# Side-chain replacements in an antibody Fv against THEM4

The site on acyl-coenzyme A thioesterase THEM4 from Bacillota mixes charged and nonpolar side chains across helices and strands. A binder must cover the nonpolar surface while compensating polar groups for the water they lose.

Target sequence: MENALDAMLARGEHTFWNYLGCEYISGDQNEVKIELDAQEHHTNSLGIIHGGVLTSLMDQAMGMVATARKNLDSCVTTNLNVHFMSPMKQGRLFVSAIILHEAGRSLTSQARIHDSEGNLGCMATGSFRVIQRKS

Starting Fv: VH: EVQLVQSGAEVKKPGESLKISCKGSGYSLTGSRIGWVRQMPGKGLEWMGDIYISRGSTYYSEKFKVQVTISADKSISTAYLQWSSLKASDTAMYYCARTDSRAGRAFAYWGQGTLVTVSS VL: DIVMTQTPLSLSVTPGQPASISCRSSQSLILYDGKNALHWYLQKPGQSPQLLIYEASNRFEGVPDRFSGSGSGTDFTLKISRVEAEDVGVYYCMQSLITRKTFGQGTKVEIK

Predicted starting complex, target first:
């Protein structure tokens, strides 16, 4: 059986996922892990990773775990709250997302980003809504 | 079943080029990384580099990064290891190996190996 | 670079007896999620390597339960509770903490 993450990754090849440079690591219905080898073009004018890049990574991972939880359905982001706790620099970023709560078509998830030394740089919570794809 | 099938053994002369292949089959290949591992005669395993096939992102051992090129053609689920100019010291067995998302970052599946012999 | 050191490099074992192989890394292999990026492989004579243990202690599919892995940080152990003839070969540890992977030197296990 093909799972929802395989399908999502295939659909994402020509989208923001690949443009951003995301790499899939692992995932199941409870947790997704992705990485980004952040380059100079991911930095802001201060030379640290742009907050929009960090936000995009966490939104992506949380959307992926929501999709994996619901298998074969699509999800859209309805809310994001992001905390930028420490500056993050160019290099490999480690992103993880988990499901915190599920009720009907609504999911609440959490994501974190660590650097290669294991330092936690940011975290987010997100709300996602399952939508039915029309045939 | 997951399989990695490598191209056949090669006998080459110093200075010649070579491109060997590793074709994957079995089930979905999303999120896979293919690594290349060298084993010189009677010696241990050496990681040469890997490629995240979906995006084509390559990562090299410092030792090998100017000596070989790693590439892939995702339309046929095939990774490649390529030399522009072989040396006698390149004589070795070359394995490809693939990660599986359920085994973390471990190389869960291995090809049968390609023996490359470089001699005058 | 992360150096992986295996001991012993060679081991002769009476059939049915236990065997133990040590792997030490030059730095901690604990990932941000608390897992150890340390894996064990067996290369039987004339064969490709095969995965035995991933993330220090998890047996890969199809691996007999006589194989077990333990350890954390810098010190790791692979144990075979009862060595069988089919267990002959060279055992390697490998770290995957950073992009550059490194193997230990290998431990040759023989039946005496």
């Amino acid at each position: 059986m093909e799972n929802a993450l395989d399908a999502m990754l295939a659909r994402g090849e020509h989208t923001f996922w690949n443009y951003l440079g995301c790499e899939y690591i692992s995932g199941d219905q409870n947790e997704v892990k992705i990485e980004l080898d952040a380059q100079e073009h991911h930095t802001n004018s201060l030379g640290i990773i742009h907050g929009g890049v960090l936000t995009s990574l966490m939104d992506q991972a949380m959307g992926m775990v929501a999709t994996a939880r619901k298998n074969l359905d699509s999800c859209v982001t309805t809310n994001l709250n992001v905390h930028f706790m420490s500056p993050m620099k160019q290099g490999r970023l480690f992103v993880s997302a988990i499901i915190l709560h599920e009720a009907g078509r609504s999911l609440t998830s959490q994501a974190r980003i660590h650097d290669s030394e294991g330092n936690l740089g940011c975290m987010a919570t997100g709300s996602f809504r399952v939508i039915q794809r029309k045939s | 079943e997951v399989q990695l099938v490598q191209s056949g053994a090669e006998v080459k002369k110093p200075g010649e080029s070579l491109k060997i292949s590793c074709k994957g089959s079995g089930y979905s290949l999303t999120g896979s990384r293919i690594g290349w591992v060298r084993q010189m005669p009677g010696k241990g395993l050496e990681w040469m580099g890997d490629i995240y096939i979906s995006r084509g992102s390559t990562y090299y051992s410092e030792k090998f990064k100017v000596q070989v090129t790693i590439s892939a053609d995702k339309s046929i689920s095939t990774a490649y290891l390529q030399w522009s100019s072989l040396k006698a010291s390149d004589t070795a067995m070359y394995y490809c190996a693939r990660t599986d998302s359920r085994a973390g970052r471990a190389f869960a599946y291995w090809g049968q190996g390609t023996l490359v012999t470089v001699s005058s | 670079d992360i150096v992986m050191t295996q001991t012993p490099l060679s081991l002769s074992v009476t059939p049915g007896q236990p065997a133990s192989i040590s792997c030490r890394s030059s730095q901690s292999l604990i990932l941000y999620d608390g897992k150890n990026a340390l894996h064990w492989y067996l290369q039987k004579p004339g064969q490709s390597p095969q995965l035995l243990i991933y993330e220090a202690s998890n047996r890969f599919e199809g691996v007999p339960d006589r194989f077990s892995g333990s350890g954390s940080g810098t010190d790791f152990t692979l144990k075979i509770s009862r060595v069988e003839a089919e267990d002959v070969g060279v055992y390697y540890c490998m770290q995957s903490l950073i992009t550059r992977k490194t193997f230990g030197q290998g431990t040759k296990v023989e039946i005496k």

All structures and outcomes are computed rather than measured, each effect reflecting how a predicted interface is rated. HC and LC mark the binder's heavy and light chains, each numbered sequentially. The starting Fv, initially the current lead, has no reliable placement on the target.

## Step 1: HC Arg55Lys

HC Arg55 lies in CDR-H2, with no assignable contacts. The lysine variant is predicted to bind worse and is dropped. Its placement is also uncertain, but with the charge conserved, arginine's reach or hydrogen bonding may matter.

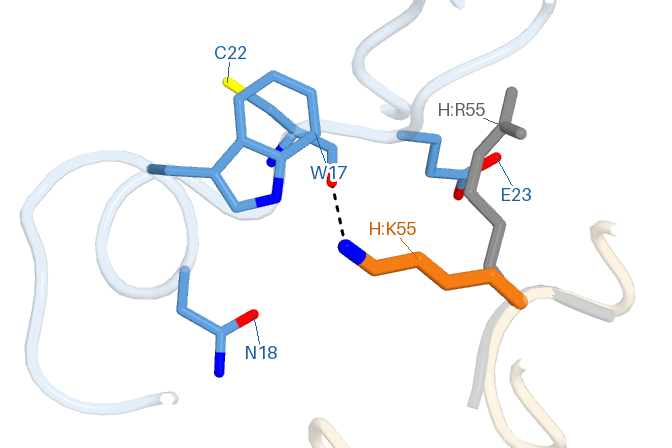
HC Arg55Lys, with the old binder overlaid on the new pose, shows the old side chain in gray, the new in orange, and target Trp17, Asn18, Cys22 and Glu23 in blue. The close-ups each come from a single predicted structure, whose polar contacts are dashed; the discussion ignores those that don't recur across predictions.

## Step 2: HC Ser101Ile/LC Asp33Tyr

Two small polar residues with unknown partners, in CDR-H3 and CDR-L1, become bulkier. The pair underperforms in silico and is discarded. No dependable contacts emerge to implicate either replacement.

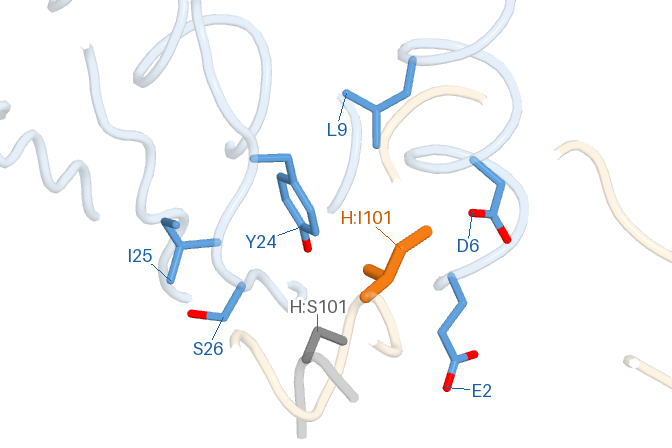
HC Ser101Ile is shown with target Glu2, Asp6, Leu9, Tyr24, Ile25 and Ser26.

## Step 3: HC Ser101His/Arg105Tyr

Rings replace a serine and an arginine in CDR-H3, neither with defined contacts. Predicted binding is worse, so the current lead stands. The pose remains unresolved, and the two effects cannot be separated.

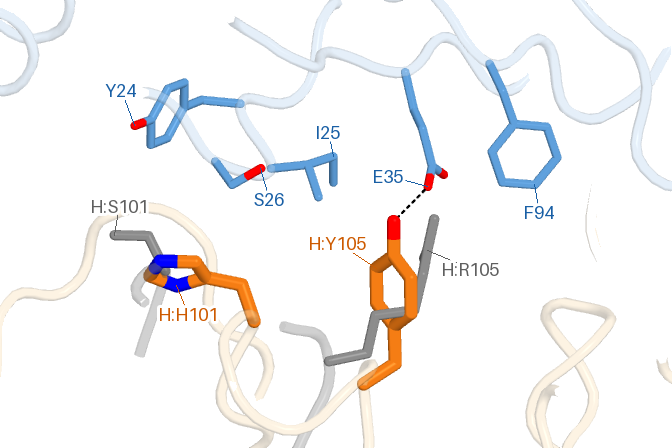
HC Ser101His/Arg105Tyr appears with target Tyr24, Ile25, Ser26, Glu35 and Phe94.

## Step 4: LC Tyr32Ile

A branched aliphatic side chain replaces a CDR-L1 tyrosine whose partners are undetermined. This variant underperforms in silico and is set aside. Losing the ring or hydroxyl may be responsible, though no trustworthy pose supports that inference.

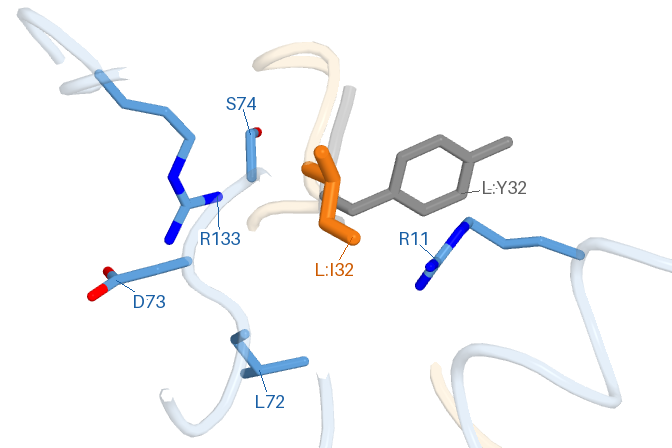
LC Tyr32Ile is drawn with target Arg11, Leu72, Asp73, Ser74 and Arg133, the old binder overlaid on the new pose.

## Step 5: HC Thr30Trp/Tyr52Val

CDR-H1 gains an aromatic residue and CDR-H2 loses one, at positions without established contacts. The combination is predicted to bind worse and is not kept. Its geometry is too uncertain to explain why.

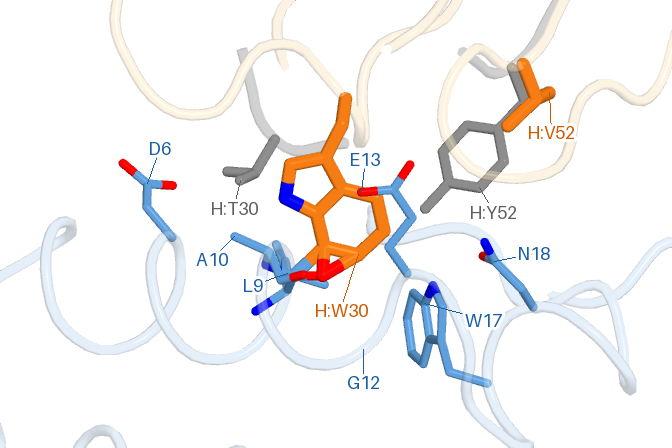
HC Thr30Trp/Tyr52Val is shown with target Asp6, Leu9, Glu13, Trp17 and Asn18, the old binder superposed on the new pose.

## Step 6: HC Tyr59Arg/LC Lys35Asp

These replacements add a positive charge to CDR-H2 and reverse one in CDR-L1, where the original contacts are unknown. The current lead outperforms the variant in silico and stays. Without a settled pose, neither charge change can be blamed.

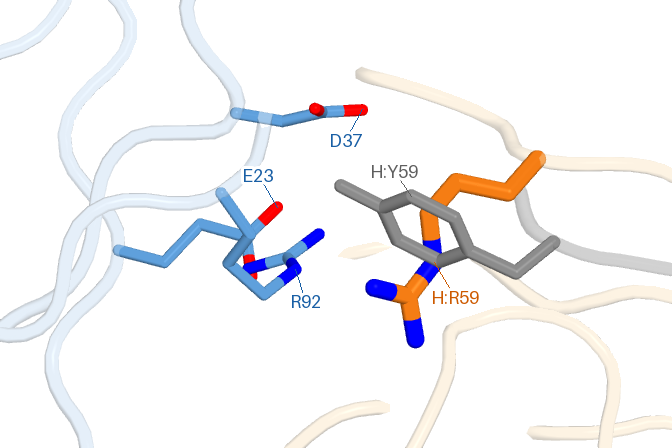
HC Tyr59Arg appears with target Glu23, Asp37 and Arg92.

## Step 7: LC Tyr32Leu

The CDR-L1 tyrosine, still without assigned partners, becomes leucine. The result is predicted to bind worse, and tyrosine is retained. Contacts remain undefined, but the isoleucine and leucine variants together suggest that hydrophobicity alone is insufficient here.

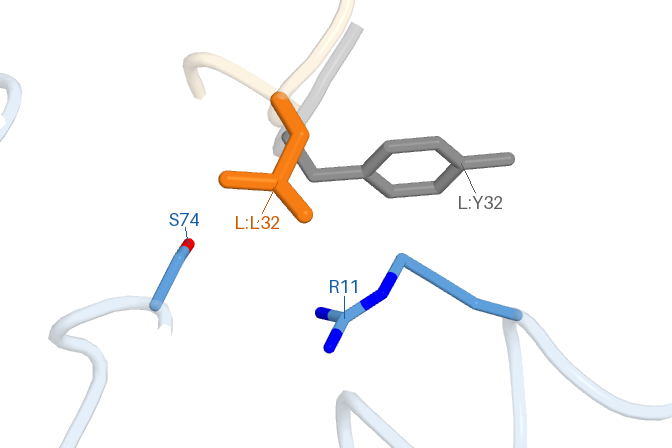
LC Tyr32Leu is drawn with target Arg11 and Ser74, the old binder overlaid on the new pose.

## Step 8: LC Asp33Tyr

LC Asp33, its contacts unknown, is now replaced on its own. Tyrosine underperforms in silico and is rejected. The Fv is still not reliably placed, so a preference for a small or acidic residue is tentative.

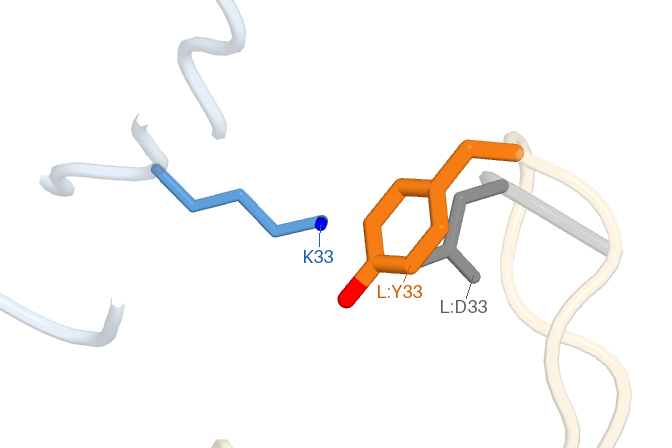
LC Asp33Tyr is shown with target Lys33.

## Step 9: LC Thr99Tyr

In CDR-L3, a threonine with no defined partner gives way to a much larger side chain. Predicted binding worsens, and threonine stays. The model offers no reliable contacts to account for this.

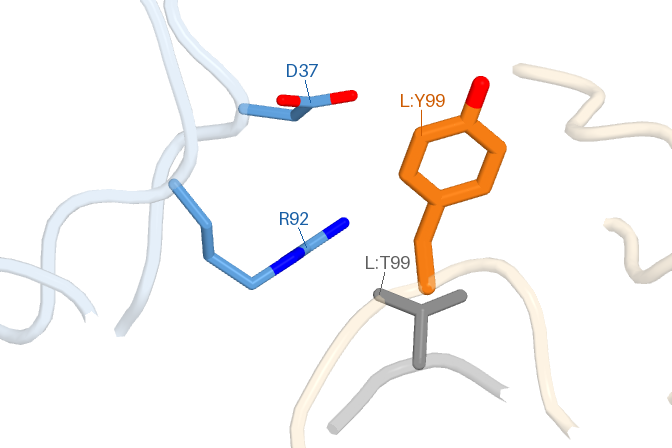
LC Thr99Tyr appears with target Asp37 and Arg92.

## Step 10: HC Arg33Tyr

A neutral aromatic residue replaces a CDR-H1 arginine that has no assignable contacts. The variant is predicted to bind far better and becomes the current lead.

The Fv now adopts a defined pose, in which HC Tyr33 hydrogen-bonds to target Glu23 and lies against both that residue and target Ile25. Tyrosine plausibly suits this patch because its ring covers nonpolar surface while its hydroxyl satisfies a carboxylate. Arginine could in principle pair with the glutamate, so shape appears to matter more here than opposite charge.

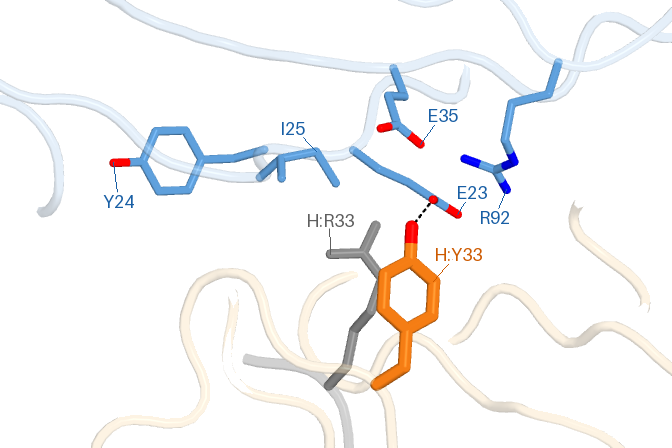
HC Arg33Tyr is shown with target Glu23, Tyr24, Ile25, Glu35 and Arg92.

## Step 11: HC Gly31Phe

HC Gly31 in CDR-H1 only grazes target Tyr24 and Ile25. With phenylalanine in its place, the Fv outperforms the current lead in silico, and the replacement is carried forward.

The ring rests on target Leu9 and Ala10, and elsewhere LC Thr99 comes into contact with target Arg92. The gain probably comes from covering a nonpolar helical patch that glycine, lacking a side chain, cannot reach.

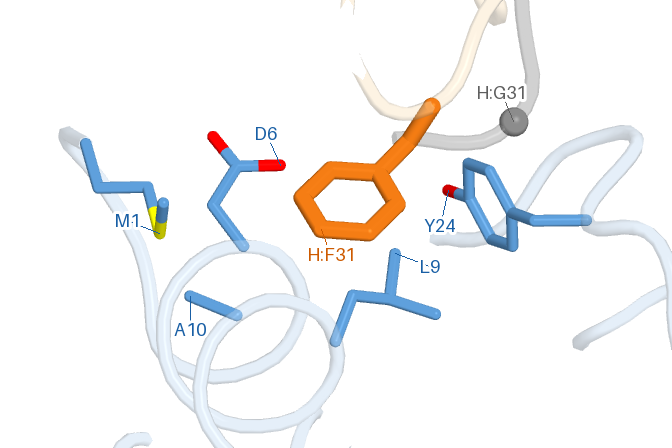
HC Gly31Phe is drawn with target Met1, Asp6, Leu9, Ala10 and Tyr24, the old binder superposed on the new pose.

## Step 12: HC Ser32Tyr/Asp100Ser

Neither HC Ser32 in CDR-H1 nor HC Asp100 in CDR-H3 touches the target consistently. The double variant is predicted to bind better, and both replacements join the current lead.

HC Tyr32 hydrogen-bonds to target Asp6 and packs against target Asp6 and Tyr24, whereas HC Ser100 merely brushes target Ile25. Additional hydrogen bonds link HC Ser54 to target Glu13, HC Ser101 to target Tyr24, and the backbones of HC Ser101 and target Gly27. In exchange, HC Arg55, Tyr59 and Ser101 lose their packing against target Asn18, Glu23 and Ser26, respectively. The tyrosine may help by bridging helix and strand, and removing the aspartate may let CDR-H3 settle near an acidic surface, but neither replacement is tested alone.

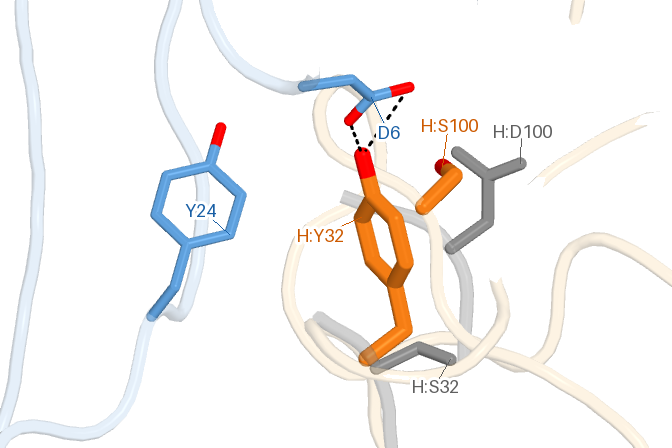
HC Ser32Tyr/Asp100Ser appears with target Asp6 and Tyr24.

## Step 13: HC Arg55Lys/LC Thr99Ser

HC Arg55 hydrogen-bonds to the backbone of target Asn18 and lies against target Gly21, while LC Thr99 contacts target Arg92. Replacing both conservatively gives a variant that underperforms in silico and is not adopted.

HC Lys55 hydrogen-bonds to the backbone of target Gly21 and forms a salt bridge with target Glu23, packing against both. LC Ser99 makes no persistent contact. HC Tyr52 gains packing against target Tyr24, HC Ser54 hydrogen-bonds to target Asn18, and LC Asp33 no longer sits near the like-charged target Glu31. These apparent gains may not offset the lost arginine hydrogen bond or threonine packing. Step 1 also disfavors lysine, although in a different background.

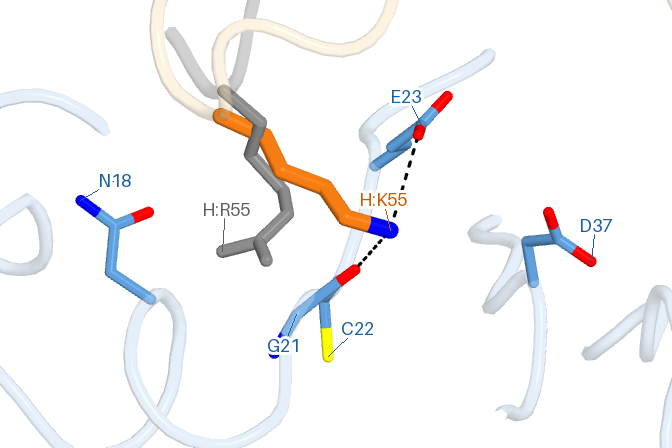
HC Arg55Lys is shown with target Asn18, Gly21, Cys22, Glu23 and Asp37.

## Step 14: HC Tyr32Leu/LC Tyr32Met

HC Tyr32 engages target Asp6 and Tyr24, and LC Tyr32 lies against target Phe94 and His114. With leucine and methionine in their places, the Fv is predicted to bind far worse, so both tyrosines remain.

HC Leu32 still touches target Tyr24 but loses target Asp6. The hydrogen bonds from HC Ser54 to target Glu13 and from the HC Ser101 side chain to target Tyr24 also disappear, although the HC Ser101 backbone now bonds to that tyrosine. LC Met32 keeps both partners and adds target Gly118, and LC Glu55 gains a salt bridge with target Lys33. The disrupted heavy-chain hydrogen bonds are a plausible cause, but steps 4 and 7 suggest that losing the light-chain tyrosine also contributes.

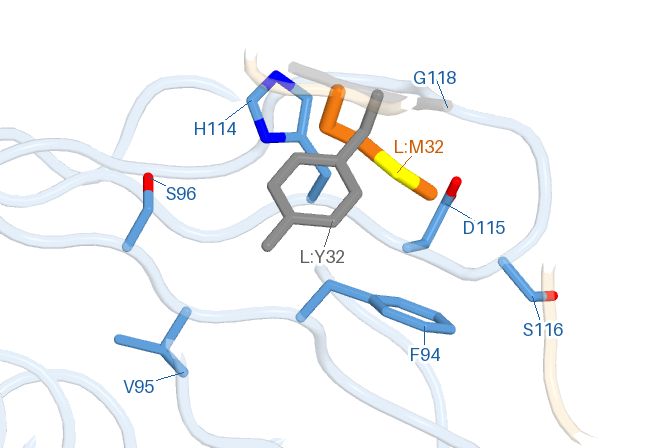
LC Tyr32Met appears with target Phe94, Ser96, His114, Ser116 and Gly118.

## HC Gly31Phe/Ser32Tyr/Arg33Tyr/Asp100Ser

The best design overall is that of step 12. It has a confidently modelled interface and is predicted to bind far better than the starting Fv.

Final Fv: VH: EVQLVQSGAEVKKPGESLKISCKGSGYSLTFYYIGWVRQMPGKGLEWMGDIYISRGSTYYSEKFKVQVTISADKSISTAYLQWSSLKASDTAMYYCARTSSRAGRAFAYWGQGTLVTVSS VL: DIVMTQTPLSLSVTPGQPASISCRSSQSLILYDGKNALHWYLQKPGQSPQLLIYEASNRFEGVPDRFSGSGSGTDFTLKISRVEAEDVGVYYCMQSLITRKTFGQGTKVEIK

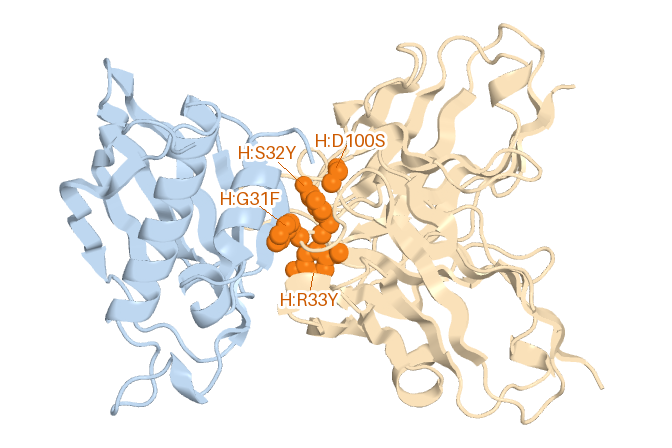
The whole final complex shows the target in pale blue and the binder in pale orange, with side chains that differ from the start as orange spheres.

The predictions favor an aromatic stretch in CDR-H1. Tyrosine at HC 33 has the clearest support, covering target Ile25 and hydrogen-bonding to target Glu23 and Arg92 in the final model. Phenylalanine at HC 31 covers target Leu9 and Ala10. Tyrosine at HC 32, favored together with serine at HC 100, reaches target Asp6 and Tyr24.

Around this core, the models favor hydrogen-bonding side chains: HC Tyr52, Ser57 and Tyr59 around target Glu23, HC Arg55 at the target Asn18 backbone, and the small HC Ser101 beside target Tyr24 and Gly27. LC Tyr32 supplies a ring for target Phe94 and His114, and LC Thr99 meets target Arg92. Salt bridges join HC Lys74, HC Arg105, LC Asp33 and LC Lys35 to target Glu13, Glu35, Lys33 and Glu31, respectively. Several of these roles rest on modelled contacts or paired replacements alone.

The predictions disfavor arginine at HC 33, lysine at HC 55, aliphatic residues at LC 32, and tyrosine at LC 33 or LC 99. Added aromatic bulk thus appears useful only at particular positions, where a ring finds surface to cover and any hydroxyl finds a polar partner.